The target is a transcriptional regulator from Austwickia, possibly just one domain of it.

Target sequence: MEEFNKLIHSPIRLKILALLAGTNQTTHAHLQEVLGISPQHLSKQLKLLSDKGLIVTFKARKEGGSETVVFATPRGLSEFKKHRATLLHILNSLDKSPR

Starting nanobody (both chains numbered sequentially): QVQLQESGGGLVQPGGSLRLSCAASGSISSDDVPGWYRQAPGKQREPVAISNGVIFIWYAEPVKGRFTISRDNAQNKVYLQMNSLKPEDTAVYYCWLLNPYTGRKSWGQGTQVTVSS

Backbone model:
Amino acid sequence: MEEFNKLIHSPIRLKILALLAGTNQTTHAHLQEVLGISPQHLSKQLKLLSDKGLIVTFKARKEGGSETVVFATPRGLSEFKKHRATLLHILNSLDKSPR
Amino acid sequence: QVQLQESGGGLVQPGGSLRLSCAASGSISSDDVPGWYRQAPGKQREPVAISNGVIFIWYAEPVKGRFTISRDNAQNKVYLQMNSLKPEDTAVYYCWLLNPYTGRKSWGQGTQVTVSS
Repeated sequence: MEEFNKLIHSPIRLKILALLAGTNQTTHAHLQEVLGISPQHLSKQLKLLSDKGLIVTFKARKEGGSETVVFATPRGLSEFKKHRATLLHILNSLDKSPR
Repeated sequence: QVQLQESGGGLVQPGGSLRLSCAASGSISSDDVPGWYRQAPGKQREPVAISNGVIFIWYAEPVKGRFTISRDNAQNKVYLQMNSLKPEDTAVYYCWLLNPYTGRKSWGQGTQVTVSS
């Protein structure tokens, strides 16, 4: 069994990567809405992921201003999938206990 | 540390095409995240195209359908095919590469693209 990824095994960071595994990209504004956390809290969480190369953030122009795009890296998706597999393995082993 | 060098810029008429090339001094892995940024005179550098693999590519709205990012890992090169060029595309174009294991970002020196009637 592989060890847990402690960076990914966080309530907020796990949700961020789970969403990106389904969509590949999102925005800072959308994540604030979905996660229900302050912009400052979200930015701190995104920085932790970005510093480890699991996501990329960048500003993109849009009508009326700019938006911050959040984009998963191939490594970020791979590490999330490994973490998910580890969790599922643990849970499946417990569920199959012969009691 | 990967060094990046762009080529293929130049002067072109509106509606024309250019293919930018970016040569990397070291190996480019499938996990690397290549991209292109541009900087027009008096403006901030902005992202144009960022690849997360062959299927997952982000393009800036003004270039969608006209620009295509690609790469050739065997030759350690990243490309930007630019079609249907407009005067608004005039800028210095920079190659960009993220190493997702170190978090290191590399920039090229830039290549000038000028679209003028």

All structures here, and all gains, losses and ties, are computed rather than measured.

## Trial 1: S51Y+N52S+F56L

All three substitutions are in the binder's CDR2. S51 grazes target F71, and F56 rests against target N24. N52 contacts target F71 and P74 and hydrogen bonds to the backbone of A72.

Relative to the starting design, the trio weakens the predicted association. No reliable pose emerges, so the cause is open, though serine may be too short to replace N52's contacts.

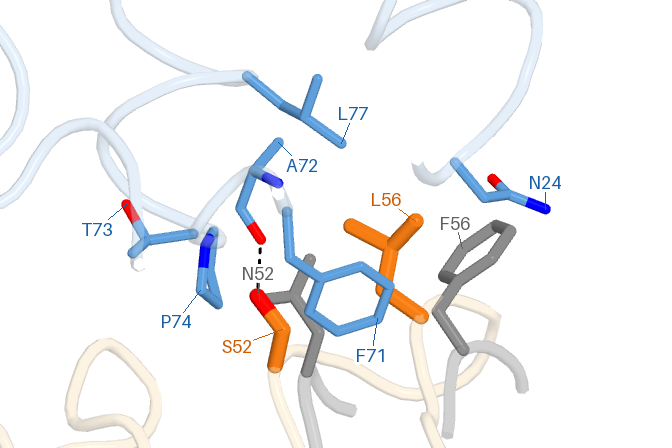
N52S and F56L near target N24, F71, A72 and P74, with old side chains gray, new ones orange and target residues blue. In every panel, a dashed line is a polar contact in that particular model; the text goes by what most predictions agree on, which may be fewer bonds.

## Trial 2: D31N+D32N

In CDR1, D31 brushes target P74, while D32 has no lasting contact.

This variant matches the starting design in predicted binding. N31 lightly touches target P74 and R75, and N32 stays unengaged. Neither negative charge seems essential here, and the starting design remains the current lead.

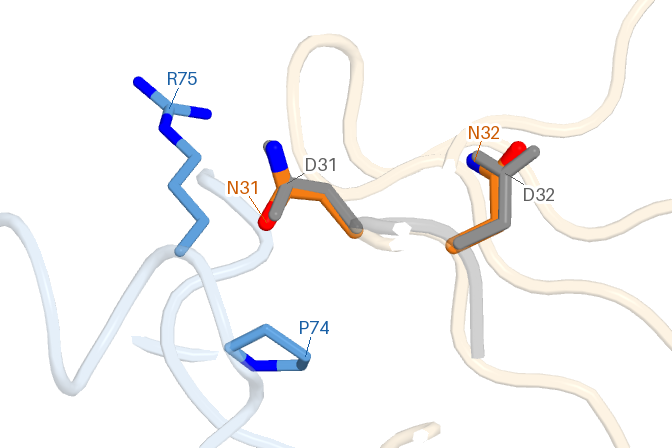
D31N and D32N with target P74 and R75.

## Trial 3: N52K+F56Y+P100V

Binder N52 bonds to the target's A72 backbone, and F56 meets target N24. In CDR3, P100 lies against target R75 and hydrogen bonds to it through the backbone.

Predicted binding drops sharply, with no dependable pose. A long, charged lysine may not fit the asparagine's site, and losing proline may loosen CDR3, but the effects cannot be separated.

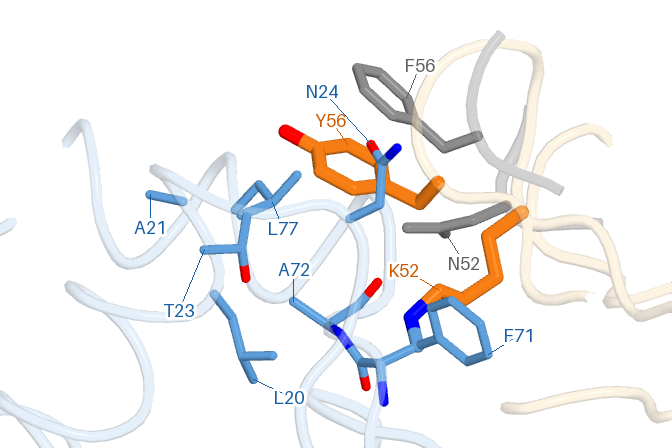
N52K and F56Y near target N24, F71, A72 and L77.

## Trial 4: F56Y

This time binder F56, beside the target's loop residue N24, changes alone.

The modelled complex is likely no different in tightness from the current lead's. Y56 keeps the N24 contact, while binder W58 gains target F71 and binder N52 loses target P74. The hydroxyl appears tolerated, which points to N52K or P100V as the trouble in trial 3. The lead is unchanged.

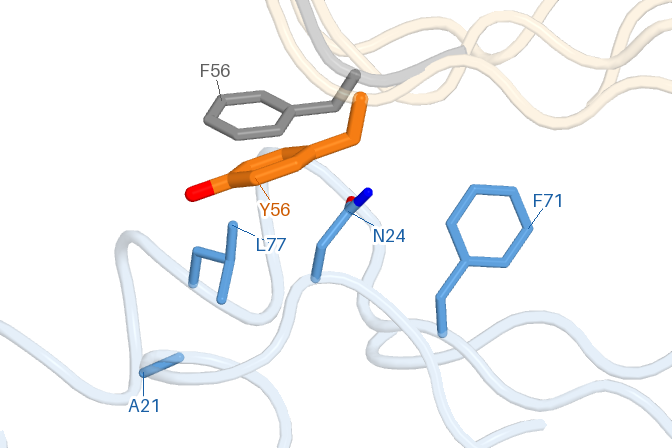
F56Y near target N24 and F71.

## Trial 5: I50F+N52F+F56L

Binder I50, in CDR2, sits against the target's strand residues F58 and F71. Binder N52 supplies the bond to A72, and F56 touches N24.

The predicted outcome against the current lead is a large loss, and no pose can be trusted. Two new rings could crowd target F71, and phenylalanine cannot make asparagine's side-chain hydrogen bond, but no single substitution is isolated.

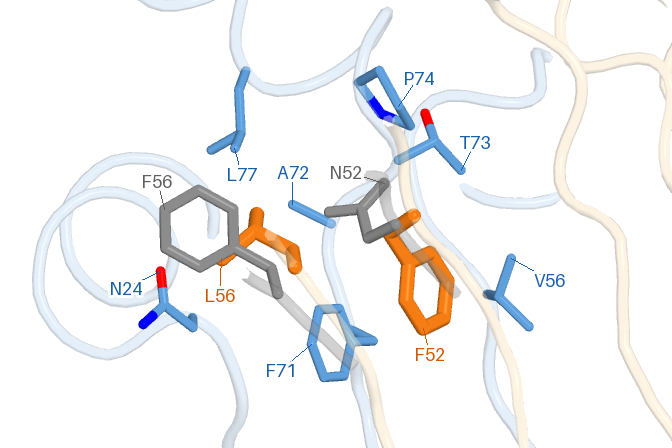
N52F and F56L near target N24, F71, A72 and P74.

## Trial 6: I50Y

Only binder I50 changes, at its contact with the target's F58 and F71 rings.

Relative to the current lead, I50Y greatly weakens the predicted association and leaves no credible pose. A compact aliphatic side chain probably fits against these rings where a longer aromatic one lacks room.

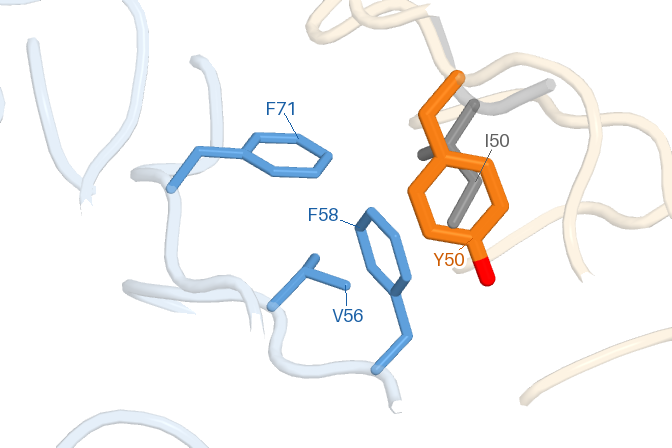
I50Y with target V56, F58 and F71.

## Trial 7: L98F+G103N

Both positions are in CDR3 and only skim the target: L98 at V56 and T73, and G103 at D51.

The pair outperforms the current lead in predicted binding. F98 settles against target G53, V56 and T73, and N103 hydrogen bonds to the backbone of target D51. Binder P100 adds target G53 and T73, and binder N52 gains a hydrogen bond to N24. Larger side chains plausibly fill unused space, especially over G53, which has no side chain. The credit is shared, and both carry forward.

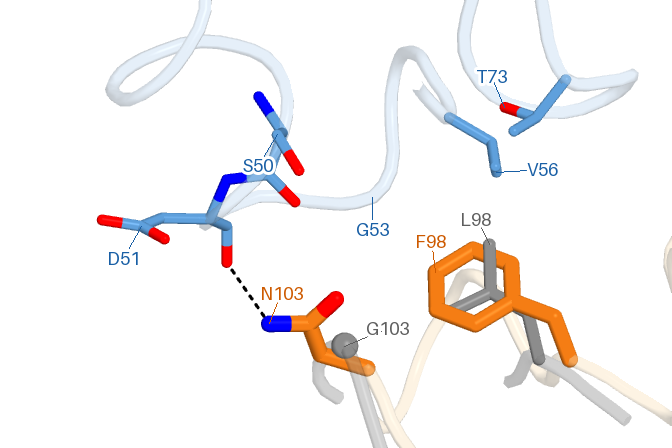
L98F and G103N with target D51, G53, V56 and T73.

## Trial 8: N103V

The newly placed N103 bonds to the backbone of target D51, near the end of a helix.

With valine there, predicted binding rises. V103 gives up the hydrogen bond and nestles against target D51 and K52. Although both are charged, their backbones and side-chain carbons offer a surface for packing, and covering it may be worth more than an exposed hydrogen bond. This becomes the current lead.

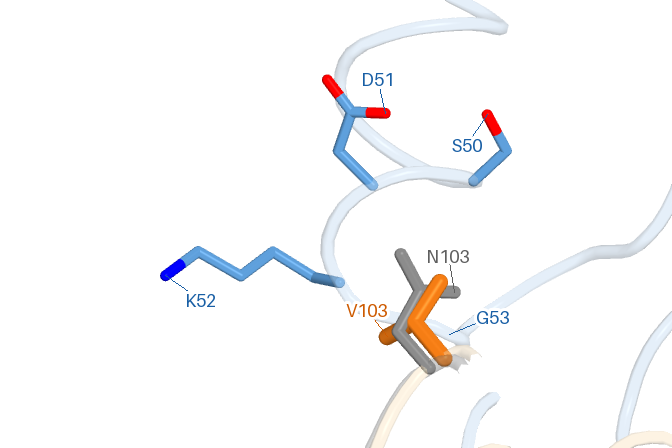
N103V with target S50, D51, K52 and G53.

## Trial 9: P100Y

Binder P100 touches target G53, T73 and R75, with a backbone hydrogen bond to R75.

The modelled complex is likely looser than the current lead's. Y100 keeps those interactions and adds target P74, but binder D31, V33 and W96 lose target P74, T73 and V56, respectively. The bulky ring may displace its neighbors, or the loop may need proline's rigidity. P100 stays.

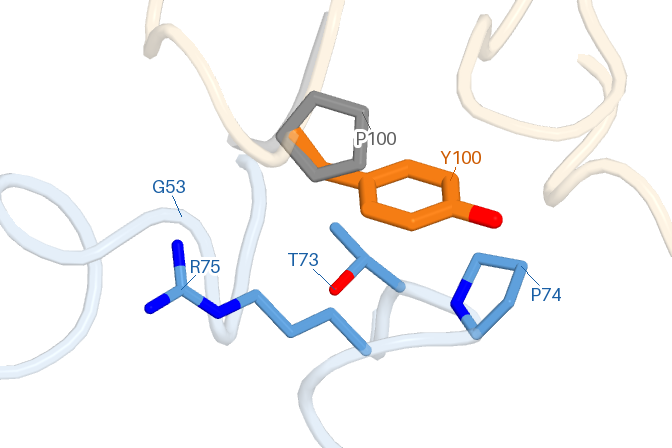
P100Y with target G53, T73, P74 and R75.

## Trial 10: V54D+Y101W+K105Q

Binder Y101 leans on target R75. Neither V54 in CDR2 nor K105 in CDR3 makes a persistent contact.

The predicted outcome against the current lead is a gain. W101 lies against R75 and adds a backbone hydrogen bond to it, while D54 and Q105 remain unengaged. Binder I55 picks up target P74 and L77, and W58 trades target V69 for F71, though binder V33 and N52 lose T73 and P74, respectively.

Tryptophan offers arginine a broad aromatic face, and the other two substitutions make the binder more negative, which might suit this basic surface. None is isolated, and all three carry forward.

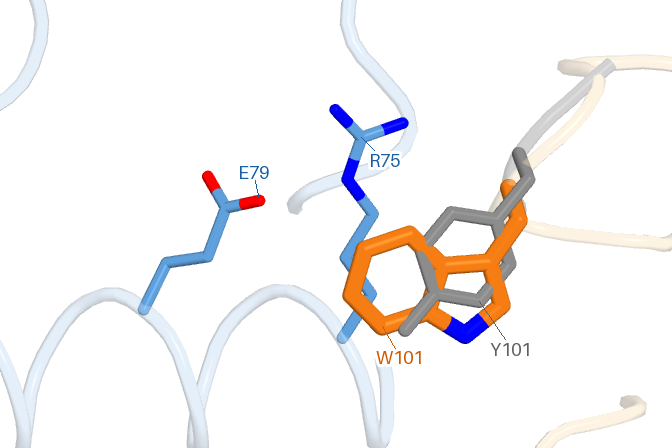
Y101W with target R75 and E79.

## Trial 11: I50F+V103I

Binder I50 rests on target F58 and F71, while V103 covers target D51, K52 and G53.

Relative to the current lead, the pair greatly weakens the predicted association. F50 still meets both rings, but I103 retains only K52. Binder P47, I55 and W58 each lose a contact, while V33 and N52 gain some. Extra bulk may disturb the fit at either site, and trial 6 makes the ring at position 50 a suspect. Neither is kept.

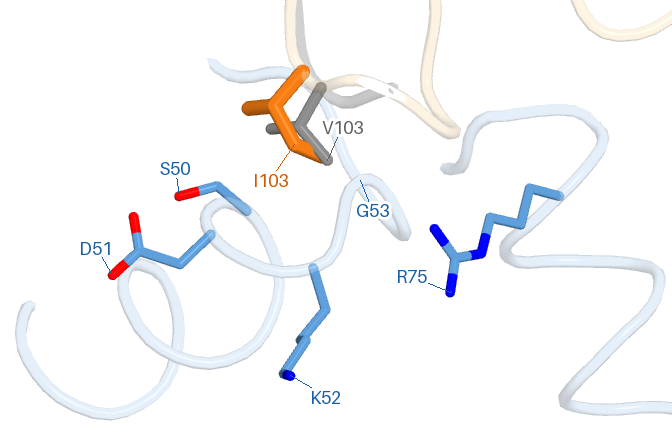
V103I with target D51, K52 and G53.

## Trial 12: D31K

Binder D31 now sits against target P74, next to R75.

This variant falls far short of the current lead in predicted binding and has no reliable pose. Since neutral asparagine was tolerated in trial 2, the likelier problem is lysine's length or its positive charge near target R75. D31 stays.

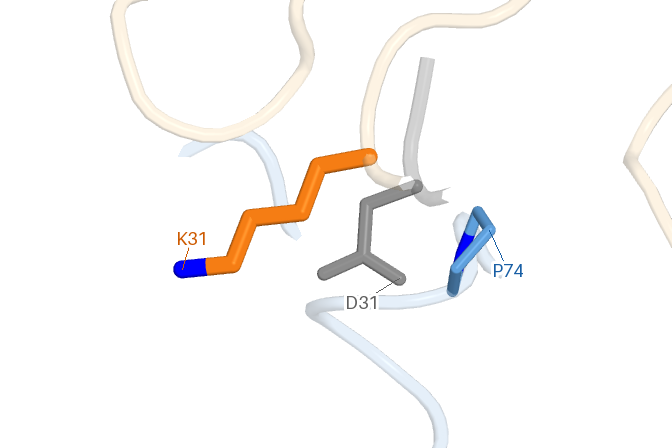
D31K beside target P74, with the variant laid onto the earlier design's pose.

## Trial 13: N99D+W101Y

In CDR3, N99 has no regular target partner, and W101 holds target R75 through packing and a backbone hydrogen bond.

Predicted binding stays about level. D99 is also unengaged, and Y101 keeps the packing without the bond. Either aromatic seems workable, which cautions against crediting tryptophan alone for trial 10, although D99 could mask a difference. The current lead stands.

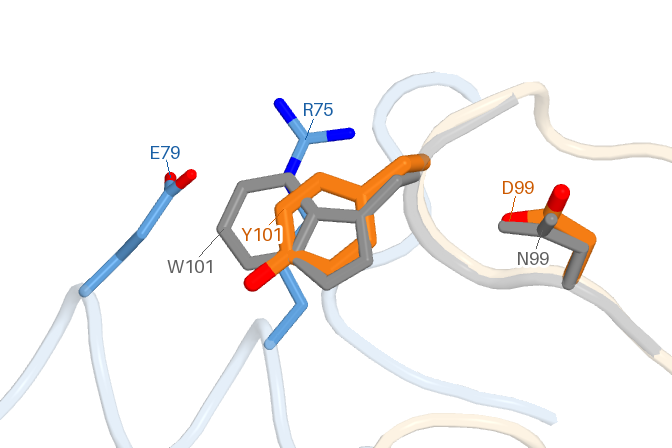
W101Y and N99D with target R75 and E79.

## Trial 14: G53D+F56V+V103H

The binder's G53, in CDR2, grazes target P74. Its F56 touches target N24 and F71, and its V103 covers target D51, K52 and G53.

The modelled complex is likely much looser than the current lead's, and the pose shifts. D53 finds no stable partner, and V56 keeps only N24. H103 touches target D51 and hydrogen bonds to the S50 backbone, but leaves K52 and G53. Binder D31 and I55 both lose target P74. The new bond probably cannot repay the lost packing, though any of the three could drive the shift. All are dropped.

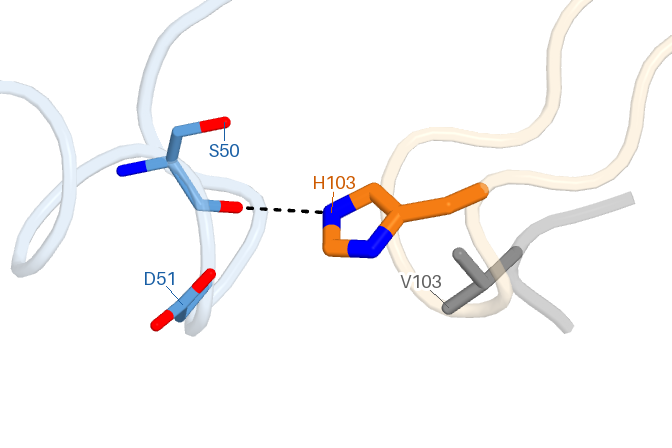
V103H with target S50 and D51, the old binder laid onto the new pose.

## Trial 15: S30A+D31N+V103T

In CDR1, S30 brushes target P74 and D31 lies against it. V103 occupies the target's D51 to G53 patch.

The predicted outcome against the current lead is a large loss. A30 and N31 preserve their contacts, but T103 only skims target S50 to G53, and binder W101 loses its hydrogen bond to R75. Threonine has valine's shape with a hydroxyl replacing a methyl, so this patch may need a nonpolar partner. That fits trial 8, although the CDR1 substitutions could contribute. None is kept.

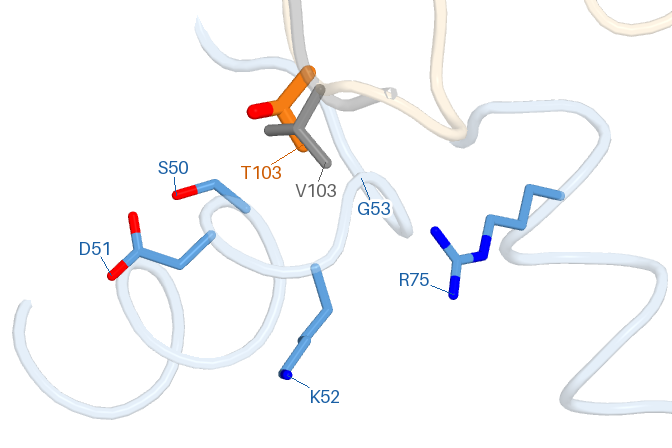
V103T with target S50, D51, K52 and G53.

## Trial 16: D31T+F56Y

Binder D31 contacts target P74, and F56 spans target N24 and F71.

Relative to the current lead, the pair weakens the predicted association. T31 keeps P74, and Y56 adds target Q25, but binder I55 loses P74 and W101 loses its bond to R75. F56Y was neutral earlier, so D31T may be responsible, though the surrounding design has since changed. The lead stays as it is.

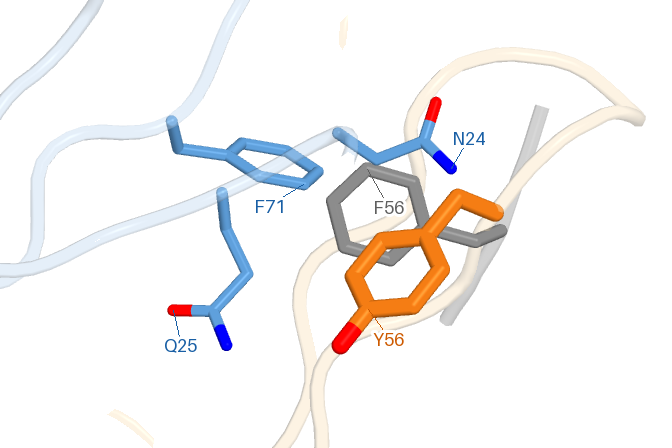
F56Y with target N24, Q25 and F71.

## Trial 17: F56L

Binder F56, against target N24 and F71, is the only residue changed.

This variant badly underperforms the current lead in predicted binding. L56 reaches target N24, Q25 and F71, yet binder I55 loses P74 and L77, and W58 loses F71. New contacts from binder V33 and N52 do not compensate. A flat ring at 56 probably helps seat the neighboring CDR2 residues, consistent with tyrosine being tolerated in trial 4. F56 stays.

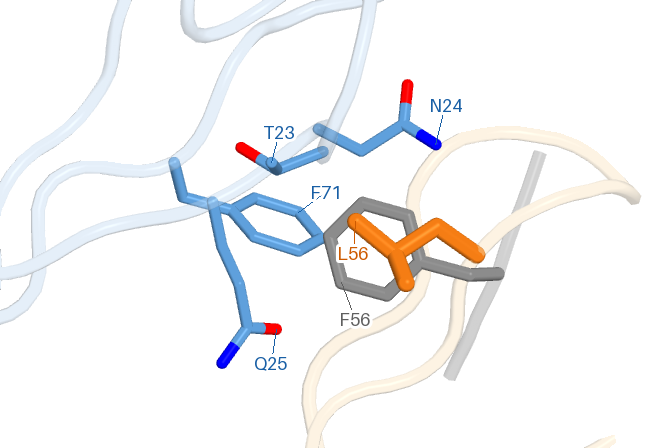
F56L with target N24, Q25 and F71.

## What the predictions favor

The best design comes from trial 10 and carries V54D+L98F+Y101W+G103V+K105Q. Its interface is modelled with confidence, and it is predicted to bind far better than the start.

Final sequence: QVQLQESGGGLVQPGGSLRLSCAASGSISSDDVPGWYRQAPGKQREPVAISNGDIFIWYAEPVKGRFTISRDNAQNKVYLQMNSLKPEDTAVYYCWLFNPWTVRQSWGQGTQVTVSS

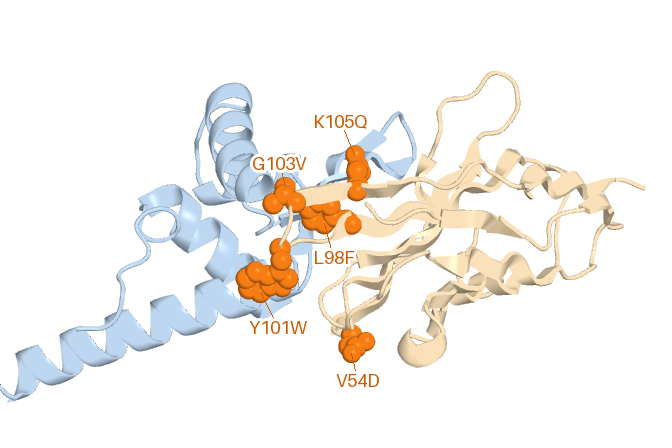
The final complex, with the target pale blue, the binder pale orange and side chains that differ from the start as orange spheres.

On the target's strands, the predictions favor a nonpolar CDR2 face: compact I50 against target F58 and F71, an aromatic at 56 against N24 and F71, and W58 over F58, A60 and F71. Binder N52 bonds to the target's A72 backbone, and I55 covers P74 and L77. In the framework, P47 meets target F58 and K59, and E46 forms a salt bridge with R61, though neither is tested.

In CDR3, they favor phenylalanine at 98 over target G53 and V56, proline at 100 against T73 and R75, and tryptophan or tyrosine at 101 against R75. Position 103 does best with small, nonpolar valine against target D51 to G53.

The clearest things to avoid in the binder are tyrosine at 50 or 100, leucine at 56 and lysine at 31. Replacing N52, putting phenylalanine at 50, or using isoleucine, histidine or threonine at 103 also fares poorly in the predictions, but only in combination with other substitutions.